Mutations in a minibinder against a YabN N-terminal domain-containing protein

The target is a YabN N-terminal domain-containing protein, and the sequence used may cover only one of its domains.

Target sequence: RDINYFVPGTPLVAEKTVRLLIDKKEEINIVNGISFIEPVLAGVGRDAVDGLLFLDSDAKKFDFDTRRDTIITQVYNKRIASDLSLLLQEIYKEEDMAYVITNAGLDDEIVRKVEIYKLPRLDDYNHQSCIYIPRTSGKNFQIIMGQLENILEGKDLYLDDENFEKIKNLLIEKSKGISMDYEEEIDTLILSLFMLFLKEREGLVDFREIFDEIYKKLDKIAIILK

Starting binder, 91 residues: HHDDRQVLIVPFDGITVIVDVDDGRIVSVRILGAPVEKLDRDDDGDWVYVRTRDHVVIVVRDKDGDVYVLIMNRRRPGDRAIAELPNRDRR

In silico complex, binder last:
């Protein structure tokens, strides 16, 4: 565990991160990174109300989280920006927008808004450059679950025999269309989630426990497919 | 007009990336072993982006004139490679 979330009013607590930043050079970098946060937020016109993931480009492992705004510090050349551009594409789309802020809060401040895949194209990286990535919707499974919940809220839609058979029959039909393309898998995923939400309304499923059940079933599936 | 060409050949994970450099500038990037789905580049020969079904390739020239080739498997981002073509003029 190399980097943790930084949230206003929430303590920055990371035993490994603290040790990495306490060595002679890294301790200085922590202080500088903290002093630049307000100018960076001002430069991109955002606040940290929903939390800010604070990362150093020199971290050995990144646990990116698209639900939080993210700041990556110490992006001082194109090679680092290139490596980050690749790593960010693990969970961001290549066209998701990022900001590069150089000399935040100084007279020569530069703010660039670019697509993640174009980060290496910029020429003005220096020792005071950072990347700011706004949180995104649509890549977060929890946001998708919330949207499904909202669709059902205010609707008088419950799991009766008619709706069960409709959803079941749609799942069967979509399963017949499964191919090397992923369109039918997306439909079956949505229909399965919708059925689970309706089952929860009836008290047949507890979403607070659903992830434990998913992990159990994933392990079984791996055994069966051997 | 420039005869100072270099070719960087980077095999990785079932593809081969071929980078043609002329006078320190990136002239072309070719991929053997997979069809290219996306290719983008700047006008100056300082940056090329190539995406295939399974890989992302970045070729970039930094301020010192060094050319880097970075390759990542999109399905396993920990599977990465980097290759360097140092600037012949050496600072």
């Amino acid at each position: 565990r190399d980097i943790n979330y930084f949230v206003p009013g929430t303590p920055l607590v990371a035993e490994k991160t603290v040790r990495l930043l306490i060595d002679k050079k890294e301790e200085i970098n922590i202080v500088n990174g903290i002093s630049f946060i307000e100018p960076v937020l001002a430069g991109v016109g955002r606040d940290a109300v929903d939390g800010l993931l604070f990362l150093d480009s020199d971290a050995k492992k990144f646990d990116f989280d698209t639900r939080r705004d993210t700041i990556i510090t110490q992006v001082y050349n194109k090679r680092i920006a290139s490596d980050l551009s690749l790593l960010l594409q693990e969970i961001y789309k290549e066209e998701d927008m990022a900001y590069v802020i150089t000399n935040a809060g100084l007279d020569d401040e530069i703010v660039r808004k670019v697509e993640i895949y174009k980060l290496p194209r910029l020429d003005d990286y220096n020792h005071q450059s950072c990347i700011y990535i706004p949180r995104t919707s649509g890549k977060n499974f929890q946001i998708i679950m919330g949207q499904l919940e909202n669709i059902l809220e205010g609707k008088d839609l419950y799991l009766d025999d008619e709706n069960f058979e409709k959803i079941k029959n749609l799942l069967i039909e979509k399963s017949k269309g499964i191919s090397m393309d992923y369109e039918e898998e997306i439909d079956t995923l949505i229909l399965s989630l919708f059925m689970l939400f309706l089952k929860e309304r009836e008290g047949l499923v507890d979403f607070r426990e659903i992830f434990d059940e998913i992990y159990k079933k994933l392990d079984k599936i791996a055994i069966i497919l051997k | 007009h420039h005869d100072d060409r270099q070719v960087l050949i980077v095999p990785f994970d079932g593809i081969t990336v071929i980078v043609d450099v002329d006078d320190g500038r990136i002239v072309s990037v070719r991929i053997l072993g997979a069809p290219v789905e996306k290719l983008d580049r700047d006008d100056d020969g300082d940056w090329v982006y190539v995406r295939t079904r399974d890989h992302v390739v970045i070729v970039v020239r930094d301020k010192d004139g060094d050319v880097y080739v970075l390759i990542m498997n999109r399905r396993r981002p920990g599977d990465r490679a980097i290759a360097e073509l140092p600037n012949r003029d050496r600072r």

The target site is mostly helical. One stretch runs from basic K78 and R79, through S82, D83 and hydrophobic L86 and L87, to Q89 and E90. Acidic E94 and E95 lie in a loop, and Y117, K118, P120 and R121 form another helical patch. The binder faces this site mainly with side chains from its strands. All structures and binding effects here are computed, not measured.

Trial 1. L70M with R80K greatly reduces predicted binding. Binder L70 had rested against target S82, D83 and L86, while binder R80 formed a salt bridge with target D83 and touched L87. Methionine is more flexible than leucine, and lysine offers fewer hydrogen bonds than arginine, but the variant cannot be placed reliably enough to test either explanation.

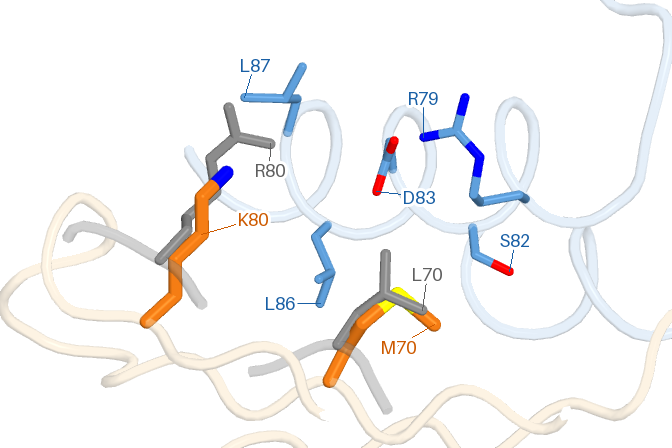
L70M and R80K near target R79, S82, D83, L86 and L87, with old side chains gray, new ones orange and target residues blue. In every panel, a dashed line is a polar contact in that particular model; the text follows the consensus of the predictions, so the two can differ.

Trial 2. V60I with P77K improves predicted binding. Binder V60 touched target K78, and the larger isoleucine also reaches R79, plausibly using the nonpolar stems of these basic residues. K77 keeps proline's contact with target E90, without a salt bridge. Neighboring binder G78 gains a backbone hydrogen bond to E90, perhaps because the loop is freer, while binder D42 loses contact with target R121. Both mutations are carried forward, their separate effects unknown.

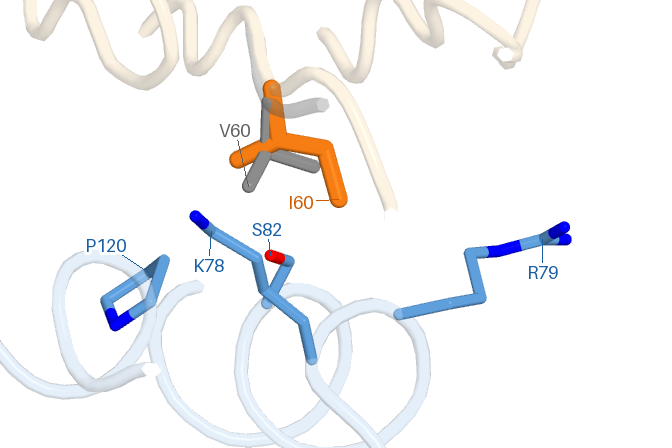
V60I beside target K78, R79, S82 and P120.

Trial 3. I31V, V56A and L70F together are predicted to be severely damaging. Binder I31 had no stable target contact, but V56 and L70 both lay against target L86. Alanine may leave a gap there and phenylalanine may crowd the helix, though the variant's position is too uncertain to tell.

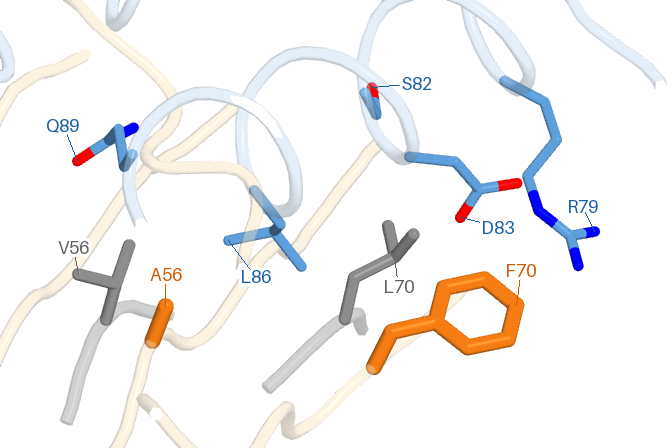
L70F and V56A, overlaid on the earlier pose, with target R79, S82, D83, L86 and Q89.

Trial 4. D40G, R61L and Y68E are expected to hurt badly. Binder D40 had hydrogen-bonded to target Y117, which a glycine side chain cannot do. Binder R61 only grazed target K78, and Y68 lay against R79. Glutamate could in principle pair with that arginine, but it gives up the ring's broad surface, and no dependable complex emerges.

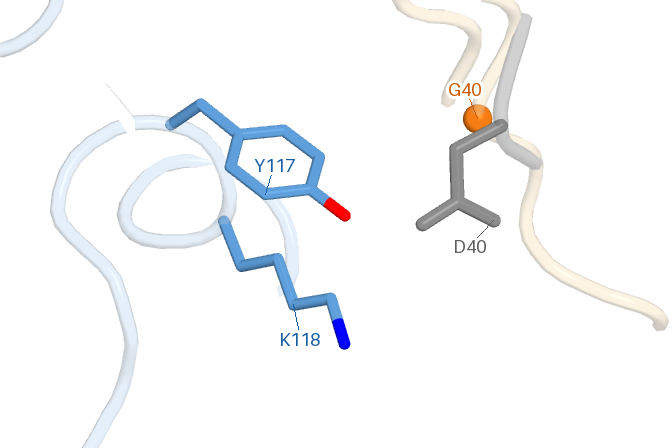
D40G near target Y117 and K118.

Trial 5. With D20Y and L70F, predicted binding is sharply reduced. Binder D20 made no lasting target contact, whereas L70 sat against target S82, D83 and L86. This variant also lacks a credible placement. The recurrence of L70F suggests that a ring fits poorly here, although it is never tested alone.

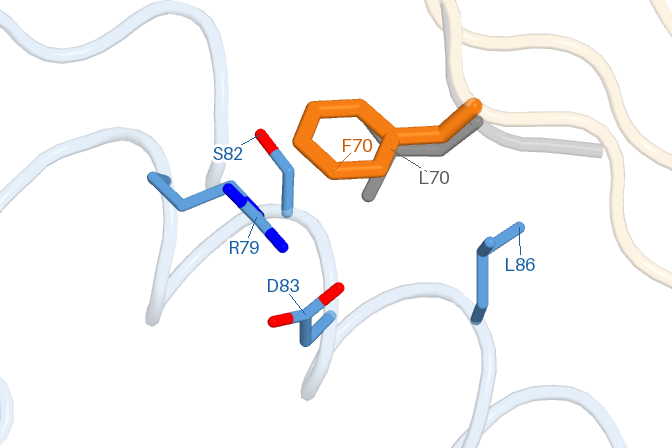
L70F, superimposed on the earlier pose, with target R79, S82, D83 and L86.

Trial 6. D46Y with R51W is predicted to be highly damaging. Replacing binder D46 removes a negative charge near target D123, which might be useful. However, tryptophan cannot reproduce binder R51's salt bridge with target E94. That loss or the added bulk may explain why the binder finds no clear position.

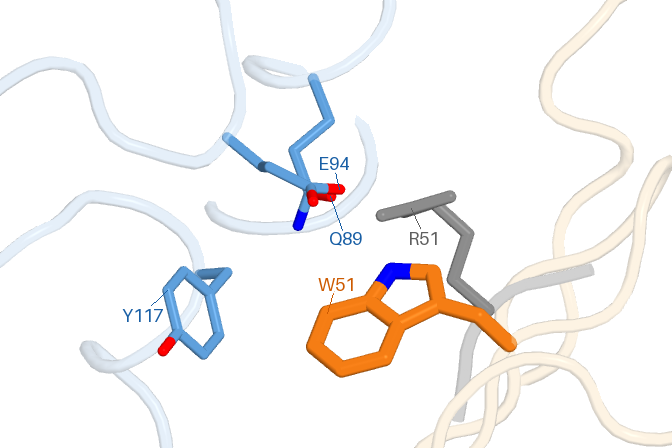
R51W near target Q89, E94 and Y117.

Trial 7. I60Y, L70V and I82D strongly reduce predicted binding relative to the best design so far. Binder I60 had touched target K78 and R79, L70 the helix around L86, and I82 target R79. These aliphatic side chains become bulkier, shorter and charged, respectively. Any could spoil the fit, and the modelled complex is too doubtful to single one out.

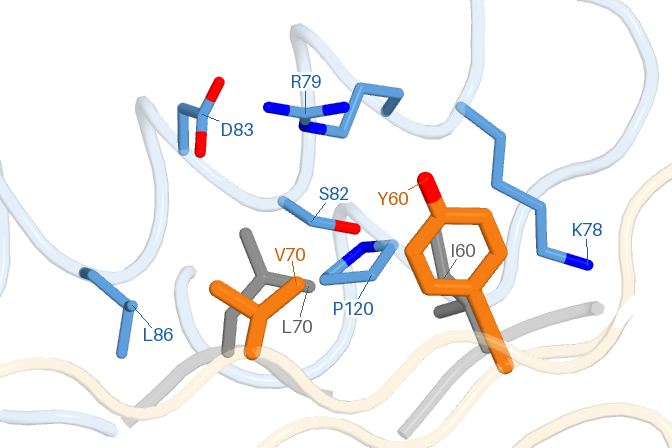
L70V and I60Y, laid onto the earlier pose, with target K78, R79, S82, D83, L86 and P120.

Trial 8. K38S, W47F and I58L are expected to hurt considerably. Binder K38 had formed salt bridges with target E94 and E95, which serine cannot make. Binder W47 spanned target Y117, K118, P120 and R121, and I58 linked L86 with P120. A smaller ring and different branching may loosen this packing, but no reliable arrangement is found.

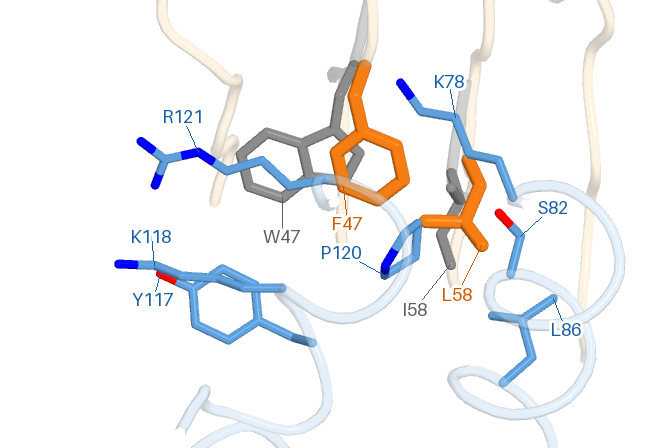
W47F and I58L, placed on the earlier pose, with target K78, S82, L86, Y117, K118, P120 and R121.

Trial 9. For K77Q with R80Q, predicted binding is much reduced. Binder K77 had touched target E90, and R80 by now rested only on L87. Neither formed a salt bridge, so the old contacts do not readily explain why placement becomes uncertain. Losing positive charge near target D83 and E90 may contribute.

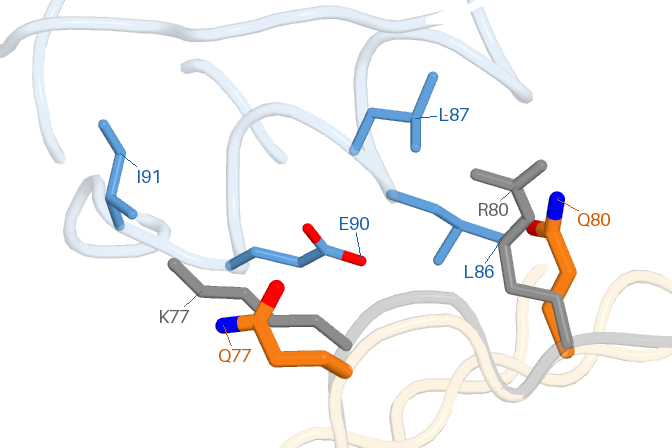
R80Q and K77Q, overlaid on the earlier pose, with target L86, L87, E90 and I91.

Trial 10. K38F, Y49L and M72K reduce predicted binding. Binder F38 and L49 still touch target Y117, but K38's salt bridges with E94 and E95 disappear, as do Y49's hydrogen bonds to Q89 and E94. K72 keeps methionine's contacts with target L86 and E90, adding L87 and a salt bridge with E90. Binder G78 loses its hydrogen bond. The polar losses seem to outweigh the new charge pair.

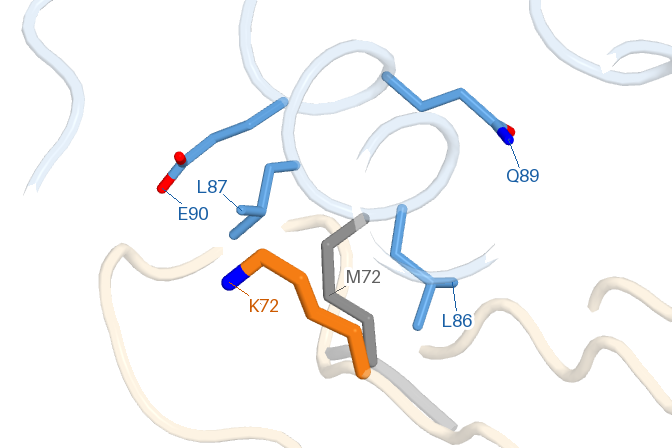
M72K beside target L86, L87, Q89 and E90.

Trial 11. R51I with R80L is predicted to be very damaging. Leucine might seem suited to target L87, which binder R80 touched, but isoleucine removes binder R51's salt bridge with target E94. The binder has no convincing placement, as in the earlier variants that replaced either arginine.

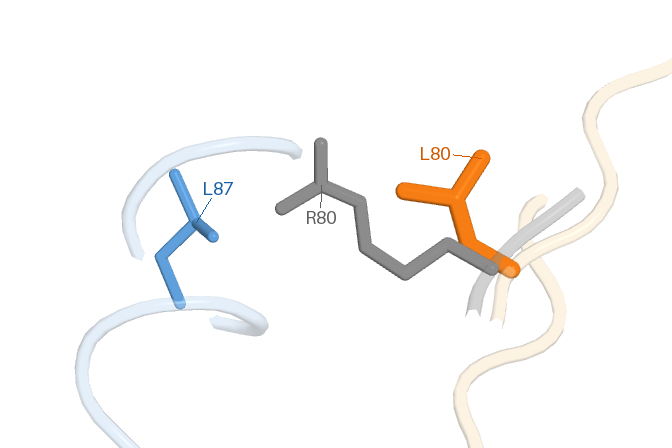
R80L, superimposed on the earlier pose, with target L87.

Trial 12. Y68L with K77H greatly reduces predicted binding. Leucine offers less surface to target R79 than binder Y68 did, and histidine is shorter than K77 and usually uncharged beside target E90. Without a trustworthy model of the complex, the cause remains open.

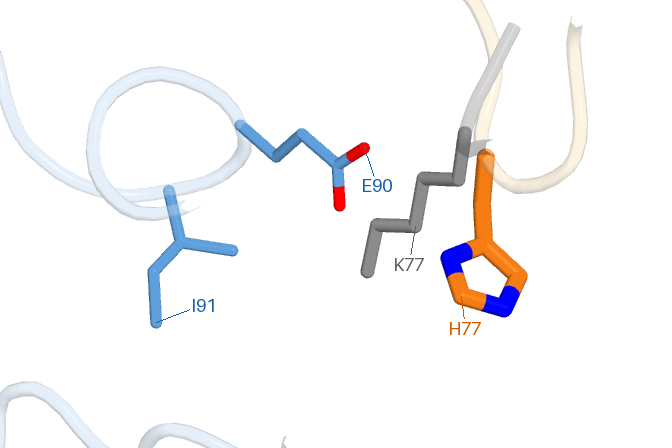
K77H, laid onto the earlier pose, with target E90 and I91.

Trial 13. D46N, M72R and I82H are expected to help. Binder R72 retains methionine's packing on target L86 and E90, reaches Q89 and hydrogen-bonds to the L86 backbone. Its long stem and polar tip appear to suit this mixed surface. N46 removes the negative charge near target D123 and only brushes K78, while H82 makes less contact with target R79 than isoleucine did. No mutation is isolated, and all three join the best design so far.

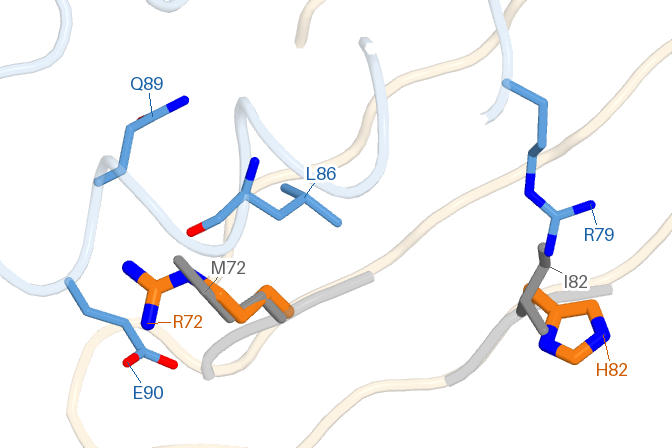
M72R and I82H with target R79, L86, Q89 and E90.

Trial 14. With K38T, Y68I and R72K, predicted binding is reduced. Binder T38 loses lysine's hold on target E94, E95 and Y117, and binder Y49 also leaves E94. K72 trades arginine's backbone hydrogen bond and Q89 contact for a salt bridge with target E90, while I68 still touches R79. New salt bridges from binder R51, R74 and E84 to target E95, E94 and R79, respectively, apparently do not compensate.

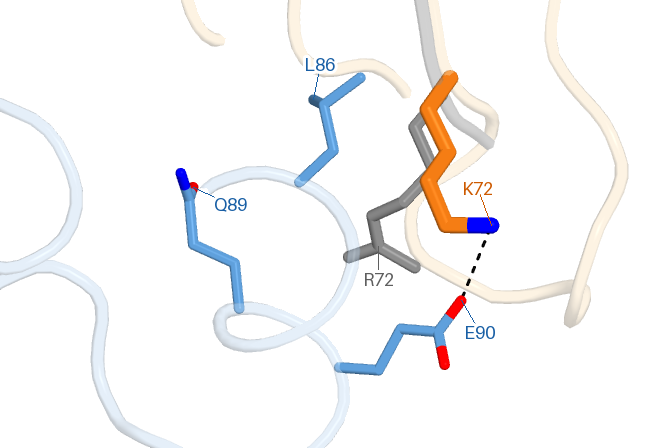
R72K beside target L86, Q89 and E90.

Trial 15. V56I, Y68F and K77G are predicted to be tolerated, with binding about unchanged. Binder I56 extends from target L86 to Q89, and F68 keeps the contact with R79, suggesting that tyrosine's hydroxyl is dispensable. G77 scarcely reaches target E90, and binder G78 loses its hydrogen bond there, while binder D62 gains contact with target K78. Gains and losses may cancel, and the mutations are not kept.

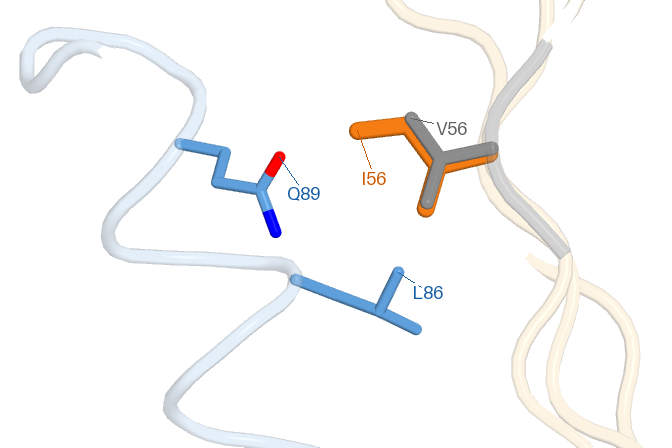
V56I beside target L86 and Q89.

The best design overall comes from trial 13 and carries D46N, V60I, M72R, P77K and I82H. Its predicted binding is greatly improved over the start, and its interface is modelled with confidence.

Final binder: HHDDRQVLIVPFDGITVIVDVDDGRIVSVRILGAPVEKLDRDDDGNWVYVRTRDHVVIVIRDKDGDVYVLIRNRRRKGDRAHAELPNRDRR

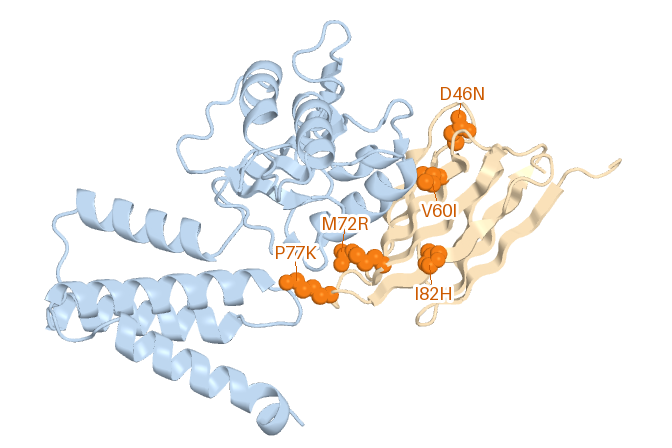
The final complex, with the target pale blue, the binder pale orange and side chains that differ from the start as orange spheres.

The predictions favor a nonpolar center with polar partners around it, although every inference rests on combined mutations. Binder V56, I58 and L70 cover target L86 with medium-sized aliphatic side chains. Binder W47 spreads a large ring over target Y117, K118, P120 and R121, with D40 hydrogen-bonding to Y117. The target's acidic loop is best met by basic K38 and R51 and the hydroxyl of Y49.

Along the target helix, the predictions favor isoleucine at binder position 60 against K78, an aromatic ring at 68 against R79, and arginine at 72 against L86, Q89 and E90. Lysine at 77 accompanies a predicted gain, though glycine is tolerated in one combination. They argue against resizing binder L70, replacing R80 or removing the partners of target E94, and a new salt bridge elsewhere is not expected to guarantee an improvement.